# Editing a nanobody against a DUF3168 domain-containing protein

The starting design is a nanobody that sits with all three CDR loops against a mostly helical patch of its target, a DUF3168 domain-containing protein. Every structure here, and every gain, loss or tie, is a computational estimate rather than a measurement.

Target sequence: MINVKDQVYGAIQGITENVSDTYPKEWAVLPAIQYTEEDNSVVEWVDNKESKAHLLYKFDIWNNASTSEAALKVDAAISALGLKRIACGDVPDPSGLKHKVMRYEGIIDVDTERVYNNY

Starting nanobody: EVQLVESGGGVVQPGGSLRLSCAASGFTIKDFILYWYRQAAGIERELIARIFFGGYTSYVDSVKGRFTISRDNSENTMYLQMNSLRAEDTGLYYCAALDVFTASGKREKYWGQGTLVTVSS

A model of the two together, with the target as the first chain:
């Protein structure tokens, strides 16, 4: 199984002060960004080993004002890794904050770390 | 007016070092993903190094361990430290910056004019 989480964090760290792979514990530092790996599964098997994997990453962005600036930076960074945006939308949030959800998908070659998508 | 200006290219012997600079004007590099590309004669322009908003870097395999991209947001300048240079590193080196806040709403990449690096004995 290939570990892409460190690359995802590296790409989006510095967009805001509050970037984590866990749900934010408090809203004192906004915007807040959570990244989540929703899938990392085998899609191609060659020579009795994993050759390619499907990746699905979710990003949650919270802010007391617009989420658009953070969302545009997330999009630029994650697209630069080769992952394709397959969903982006505002959602209601129990905190009352503005909340945007973005999802990215791709097929990664486990040996070369090159990302393919089906566009 | 948005500009990127490379400098620091020149002639160097194999095994030598050069440091390229990319000075930006008309925008603040802090909010940009930054890149170095190179182009050898007869070859398409190749991405060789990339630096993200928070300083995370990635490199093409042929330069990994020899080249280091860095940024200095206070000087509005990006750098490429090139060590252990080889003849195959000869080419025109371009800096680029990815703008995500354009008036058109589309991402645009800004390019410098290039600086020539020649590695020869």
């Amino acid at each position: 199984m290939i570990n892409v989480k460190d690359q995802v964090y590296g790409a989006i760290q510095g967009i805001t002060e509050n970037v984590s792979d866990t749900y934010p514990k408090e809203w004192a530092v906004l915007p807040a960004i959570q990244y989540t790996e929703e899938d990392n599964s085998v899609v191609e098997w060659v020579d009795n080993k994993e050759s390619k994997a499907h990746l699905l990453y979710k990003f949650d962005i919270w802010n007391n004002a617009s989420t658009s600036e953070a969302a545009l930076k997330v999009d630029a960074a994650i697209s630069a890794l080769g992952l394709k945006r397959i969903a982006c939308g505002d959602v209601p949030d129990p905190s009352g904050l503005k909340h945007k959800v973005m999802r990215y998908e791709g097929i990664i070659d486990v040996d070369t770390e090159r990302v393919y998508n089906n566009y | 007016e948005v500009q990127l200006v490379e400098s620091g290219g020149g002639v160097v012997q194999p095994g030598g070092s050069l440091r390229l600079s990319c000075a930006a004007s008309g925008f603040t590099i802090k909010d940009f993903i930054l890149y170095w590309y190179r182009q050898a004669a007869g070859i398409e322009r190749e991405l060789i190094a990339r630096i993200f908003f928070g300083g995370y870097t990635s490199y093409v395999d042929s330069v990994k361990g020899r080249f280091t991209i860095s940024r200095d947001n206070s000087e509005n300048t990006m750098y490429l430290q090139m060590n252990s240079l080889r003849a195959e590193d000869t080419g025109l080196y371009y800096c680029a910056a990815l703008d995500v806040f354009t008036a058109s709403g589309k991402r645009e990449k800004y390019w410098g004019q290039g600086t020539l690096v020649t590695v020869s004995s």

Numbering runs sequentially along each chain, not by an antibody scheme. In CDR1, the binder's D31 forms a salt bridge with target K73, and I33 rests on target A76 and A77. In CDR2, F52 covers target A11, A77 and A80, F53 lies against target I15, K73 and A77, and Y56 meets target Q7 and G10. The binder's R50 and G54 hydrogen-bond to the target backbone at A80 and Q13, respectively.

In CDR3, V100 touches target L72 and A76, F101 lies across target E69, L72 and K73, and R107 reaches target D75, A76 and S79. Each step edits the best design so far, called the parent, and is compared with it.

1. The D31E variant seems, in the prediction, to bind less strongly than the parent. The binder's aspartate lies against target K73 and pairs with its positive charge. Glutamate keeps the negative charge but adds a methylene group, which may spoil the spacing. The variant has no reliable pose in which to check that idea, and D31 stays.

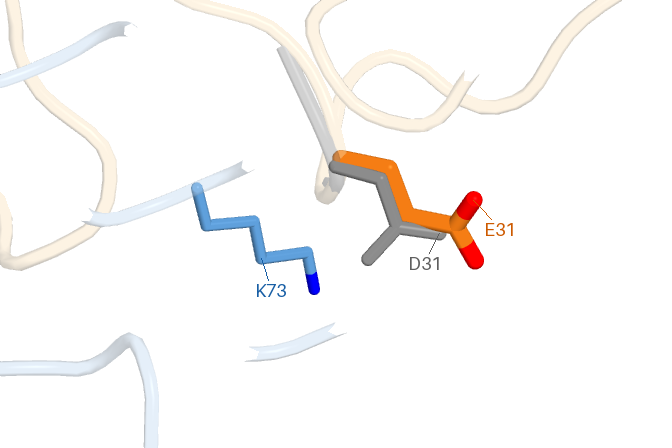
D31E is overlaid on the parent's pose, with the old side chain in gray, the new one in orange and target K73 in blue. These views use one predicted model apiece and draw its polar contacts as dashes; the text goes by what most predictions agree on, which may be fewer bonds.

2. R50K/L98G/R107G is a large loss for predicted binding. In the parent, R107 forms a salt bridge with target D75, hydrogen-bonds to that residue's backbone and to S79, and leans on A76. Binder R50 bonds to the backbone of target A80, while L98 only grazes target A76. The glycines remove side chains and may loosen CDR3, and lysine has less reach than arginine. No single edit can be blamed, and all three are dropped.

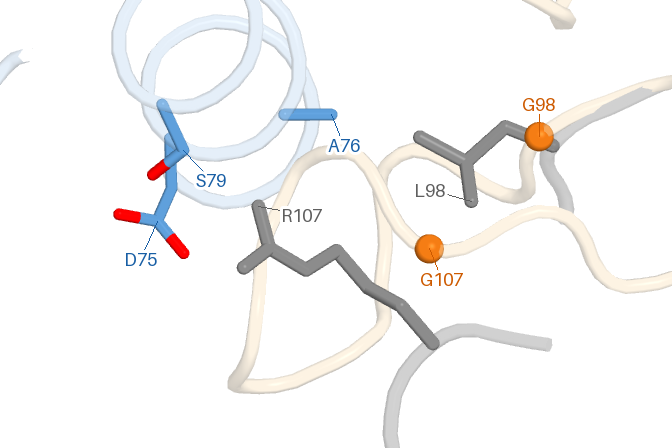
R107G and L98G are overlaid on the parent's pose beside target D75, A76 and S79.

3. F53Y/F101L/R107Q probably improves binding, as computed. Binder Y53 keeps the contacts with target I15 and K73, trades A77 for G14, and adds a hydrogen bond to the K73 backbone. CDR3 gives up contacts: L101 retains only target E69, and Q107 merely brushes target D75. Binder V100 also shifts from target A76 to K73. Anchoring the ring with a hydroxyl is a plausible source of the gain, but the edits come together and share the credit. This variant becomes the parent.

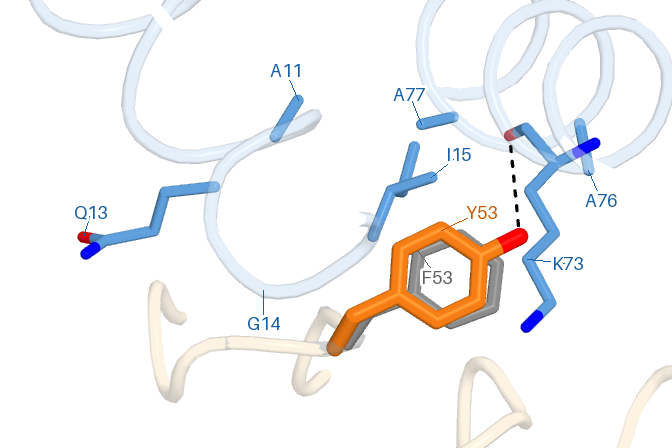
F53Y is shown among target residues including G14, I15, K73 and A77.

4. If the binder acquires K106E, the complex is expected to be less stable. Neither lysine nor glutamate makes a lasting target contact from this CDR3 position, yet binder Y53 loses its hydrogen bond to the backbone of target K73. The charge reversal may act indirectly, by changing the loop's shape or how the binder settles near the target's acidic residues. K106 is retained.

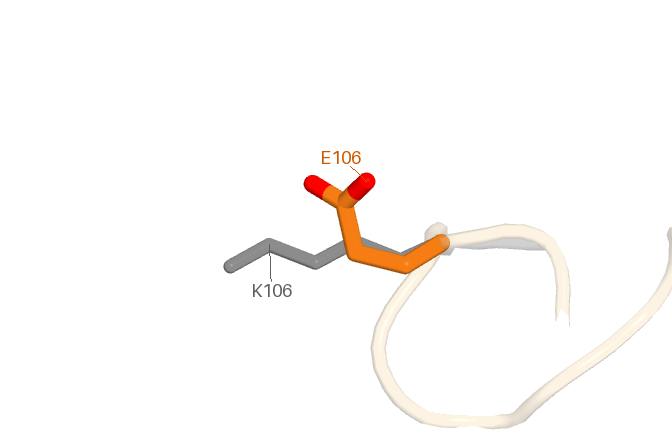
K106E is shown with no target residue close enough to draw.

5. It seems that the modelled Y53N variant binds far less strongly than the parent. The tyrosine spans target G14 and I15 in a loop and K73 in a helix. Asparagine can form hydrogen bonds too, but it is probably too short to reach the same backbone and too small to replace the ring's packing. The parent keeps Y53.

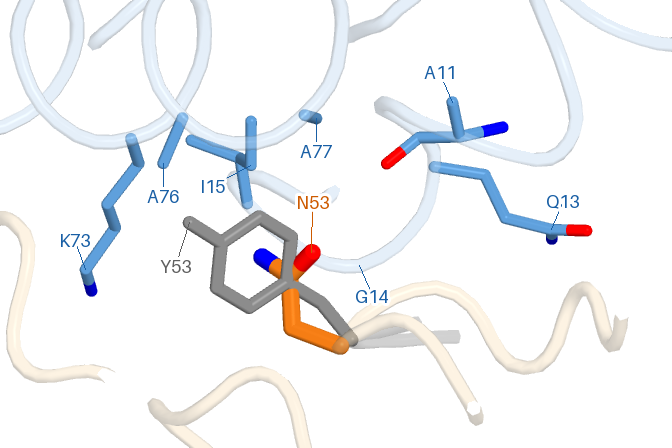
Y53N is placed on the parent's pose near target G14, I15, K73 and their neighbors.

6. L101Y is predicted to be roughly binding-neutral. The tyrosine keeps leucine's contact with target E69 and adds L72, and binder Q107 gains a hydrogen bond to target D75. Meanwhile, binder V100 loses its contact with target K73. These changes may offset one another, suggesting room for a ring here but little reward for one. L101 stays.

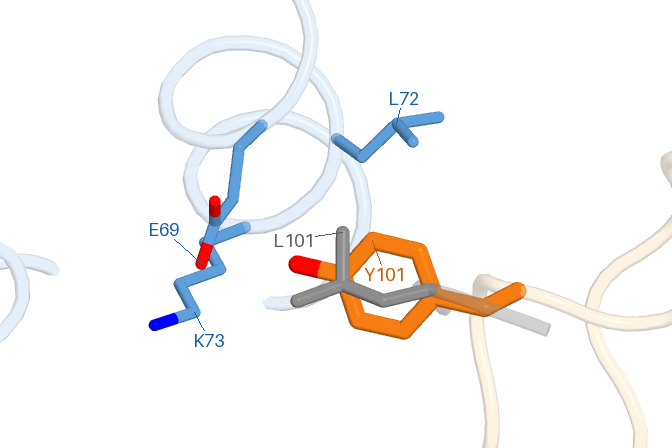
L101Y is shown against target E69, L72 and K73.

7. I33P probably impairs binding severely, according to the prediction. The binder's isoleucine rests on target A76 and A77, whose small methyl groups suit a branched, nonpolar partner. Proline reaches less far, restricts the backbone and removes its amide hydrogen, so it could disturb both that packing and the shape of CDR1. The edit is discarded.

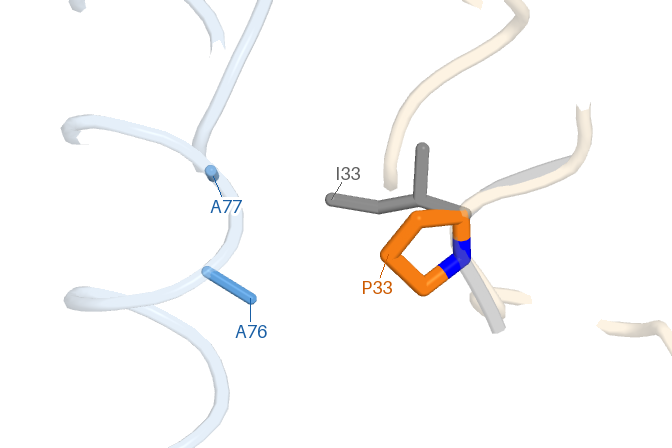
I33P is overlaid on the parent's pose next to target A76 and A77.

8. With R50K/G54D/Y56H in the binder, the complex is predicted to be much less stable. The parent's R50 lies on target A80 and bonds to its backbone, G54 bonds to the backbone of target Q13, and Y56 covers target Q7 and G10. The edits shorten the first, put a charged side chain on the second and shrink the third's ring. Any of these could hurt, and the variant cannot be placed reliably. The parent is unchanged.

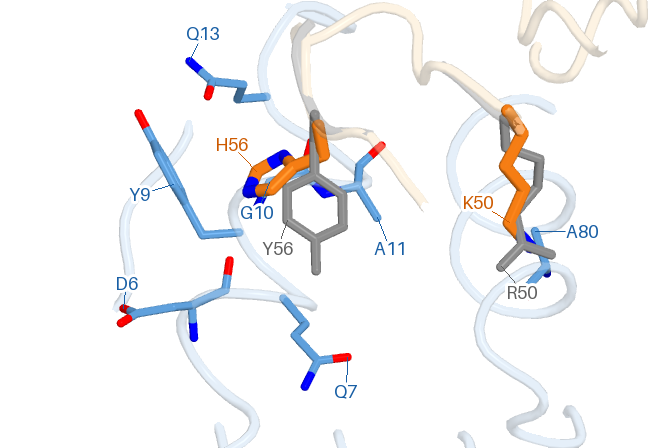
R50K and Y56H are placed on the parent's pose with target residues including Q7, G10 and A80.

9. The Y56T variant appears to bind far more weakly than the parent in the computation. Target G10 has no side chain, leaving a flat spot on the helix beside Q7 where the binder's tyrosine ring can lie. Threonine keeps a hydroxyl, but its short, branched shape probably cannot cover that surface. Y56 stays.

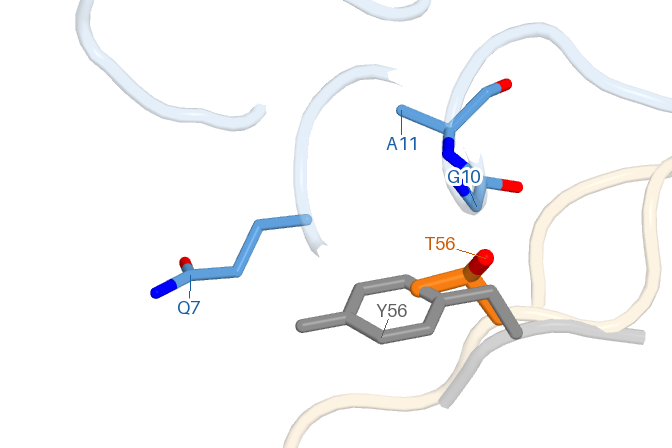
Y56T is overlaid on the parent's pose beside target Q7, G10 and A11.

10. G54H is a major loss for modelled binding. The binder's glycine makes a backbone-to-backbone hydrogen bond with target Q13, which requires the two chains to come close. A histidine ring may crowd that approach, or disfavor a loop conformation that glycine adopts easily. The glycine is kept.

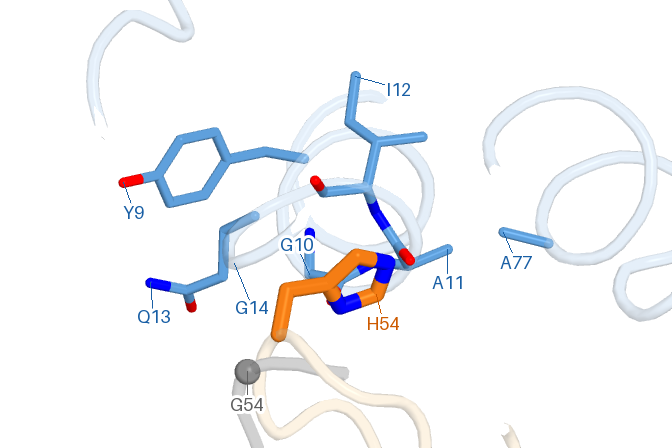
G54H is set on the parent's pose among target residues including G10, Q13 and G14.

11. Y53D/L98W/Q107N probably weakens binding greatly, as modelled. Aspartate removes the ring that lies on target G14, I15 and K73, and when charged it cannot donate tyrosine's hydrogen bond. Binder L98 and Q107 only skim target A76 and D75, respectively, though a bulky tryptophan could still cause crowding. Losing Y53 would fit step 5, but this combination does not isolate the cause. None of the edits is kept.

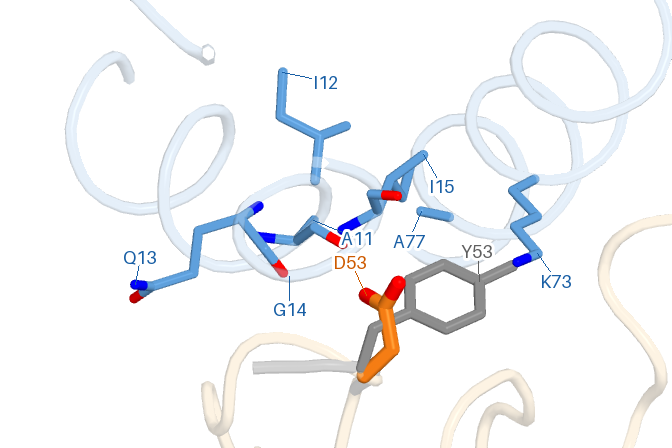
Y53D is overlaid on the parent's pose with target residues including G14, I15 and K73.

12. Assuming the binder takes on V100Y, the computed complex is far less stable. Valine fits against target L72 and K73, close to the helix surface. Tyrosine is much longer and may not fit without pushing CDR3 away, although there is no dependable pose to confirm a clash. The side chain tolerated at neighboring position 101 fares poorly here, and V100 remains.

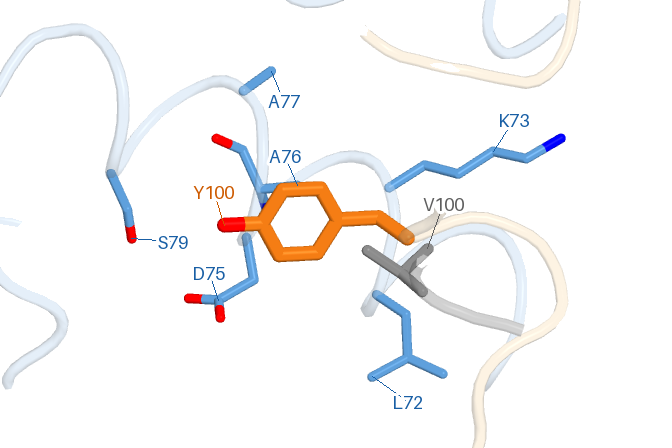
V100Y is placed on the parent's pose near target residues including L72, K73 and A76.

13. It seems from the prediction that G54Y binds much less strongly than the parent. The backbone hydrogen bond to target Q13 is again at stake. Tyrosine and histidine both fare badly here, which supports a need for glycine's size or flexibility, although no small replacement has been tried alone. G54 stays.

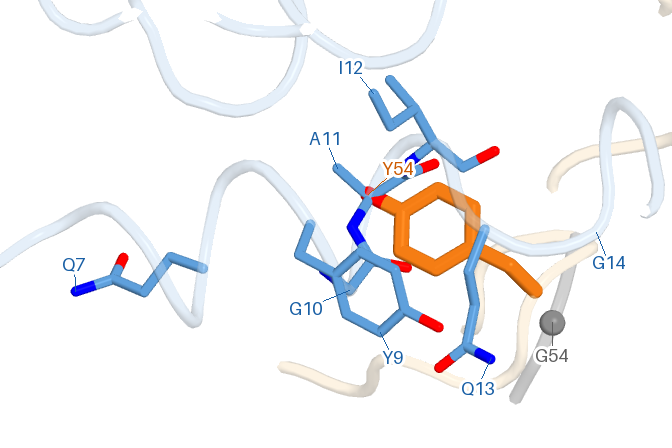
G54Y is overlaid on the parent's pose beside target Q7 and Y9 through G14.

14. T57A is a gain for predicted binding. Neither threonine nor alanine holds a steady contact with the target from this CDR2 position, so the contacts do not explain the result. A smaller side chain might help the loop settle around the neighboring binder residue Y56, but that is conjecture. A57 is carried into the new parent.

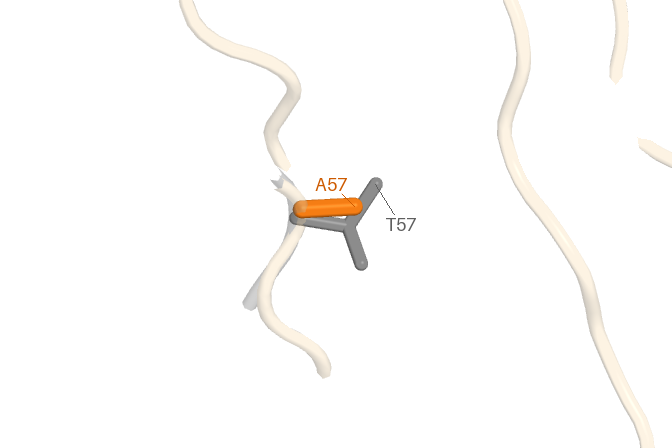
T57A is shown with no target residue within drawing range.

15. S58N probably strengthens binding, by the computed estimate. The binder's serine has no persistent target contact, while the longer asparagine just reaches target L81. So light a touch is a thin explanation, and the amide may also help by influencing the shape of CDR2. N58 joins A57 in the parent.

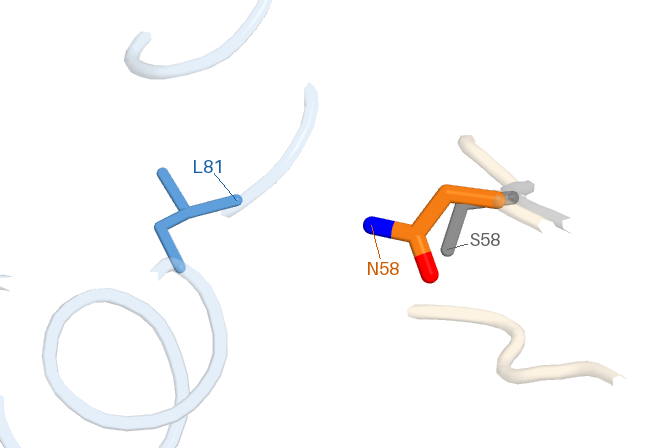
S58N is shown beside target L81.

16. Should the binder acquire D31S, the complex is expected to be much less stable. Aspartate both lies against target K73 and forms a salt bridge with it, and neutral serine cannot supply that charge pairing. Together with the milder loss from glutamate in step 1, this suggests that both charge and length matter here. D31 is retained.

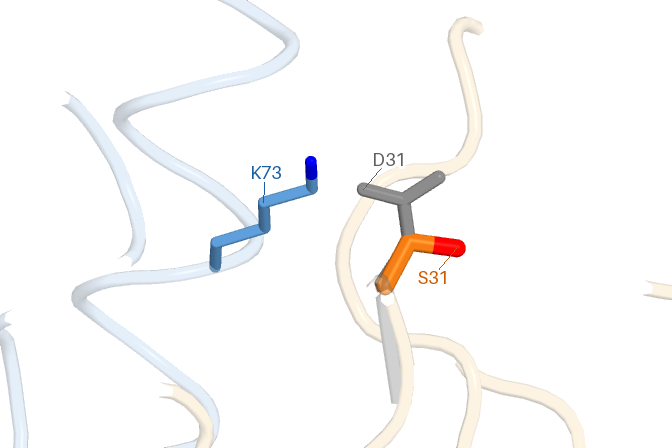
D31S is overlaid on the parent's pose next to target K73.

The best design overall comes from step 15 and carries F53Y/T57A/S58N/F101L/R107Q. It is predicted to bind far better than the starting nanobody, and its interface is modelled with confidence. In that structure, binder L101 touches target L72 as well as E69.

Final nanobody: EVQLVESGGGVVQPGGSLRLSCAASGFTIKDFILYWYRQAAGIERELIARIFYGGYANYVDSVKGRFTISRDNSENTMYLQMNSLRAEDTGLYYCAALDVLTASGKQEKYWGQGTLVTVSS

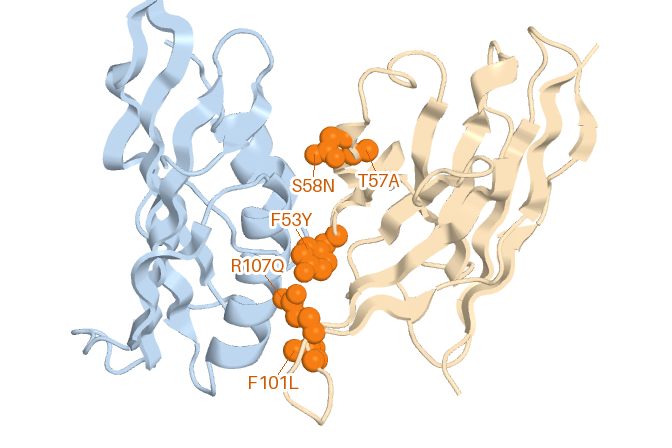
The final complex is shown with the target in pale blue, the binder in pale orange and the side chains that differ from the start as orange spheres.

What this target wants, as far as the predictions go, is close packing over its alanine- and glycine-rich surface, secured by a few polar contacts. In the binder's CDR2, they favor tyrosine at 53 to span the target's loop and helix, glycine at 54 beside target Q13, and tyrosine at 56 over target G10. In CDR1, they favor aspartate at 31 for target K73 and a branched, nonpolar isoleucine at 33 for target A76 and A77. Binder R50 and F52 also belong to the final interface, though R50 is never edited alone and F52 is never edited at all.

In CDR3, the predictions favor compact valine at 100, accept leucine or tyrosine at 101, and allow the salt bridge at 107 to go, at least alongside F53Y/F101L. They also favor alanine at 57 and asparagine at 58, so positions with little or no target contact deserve attention. They argue against proline at 33, bulky rings at 54 or 100, short polar replacements for the tyrosines at 53 and 56, a longer or neutral residue at 31, and charge reversal at 106.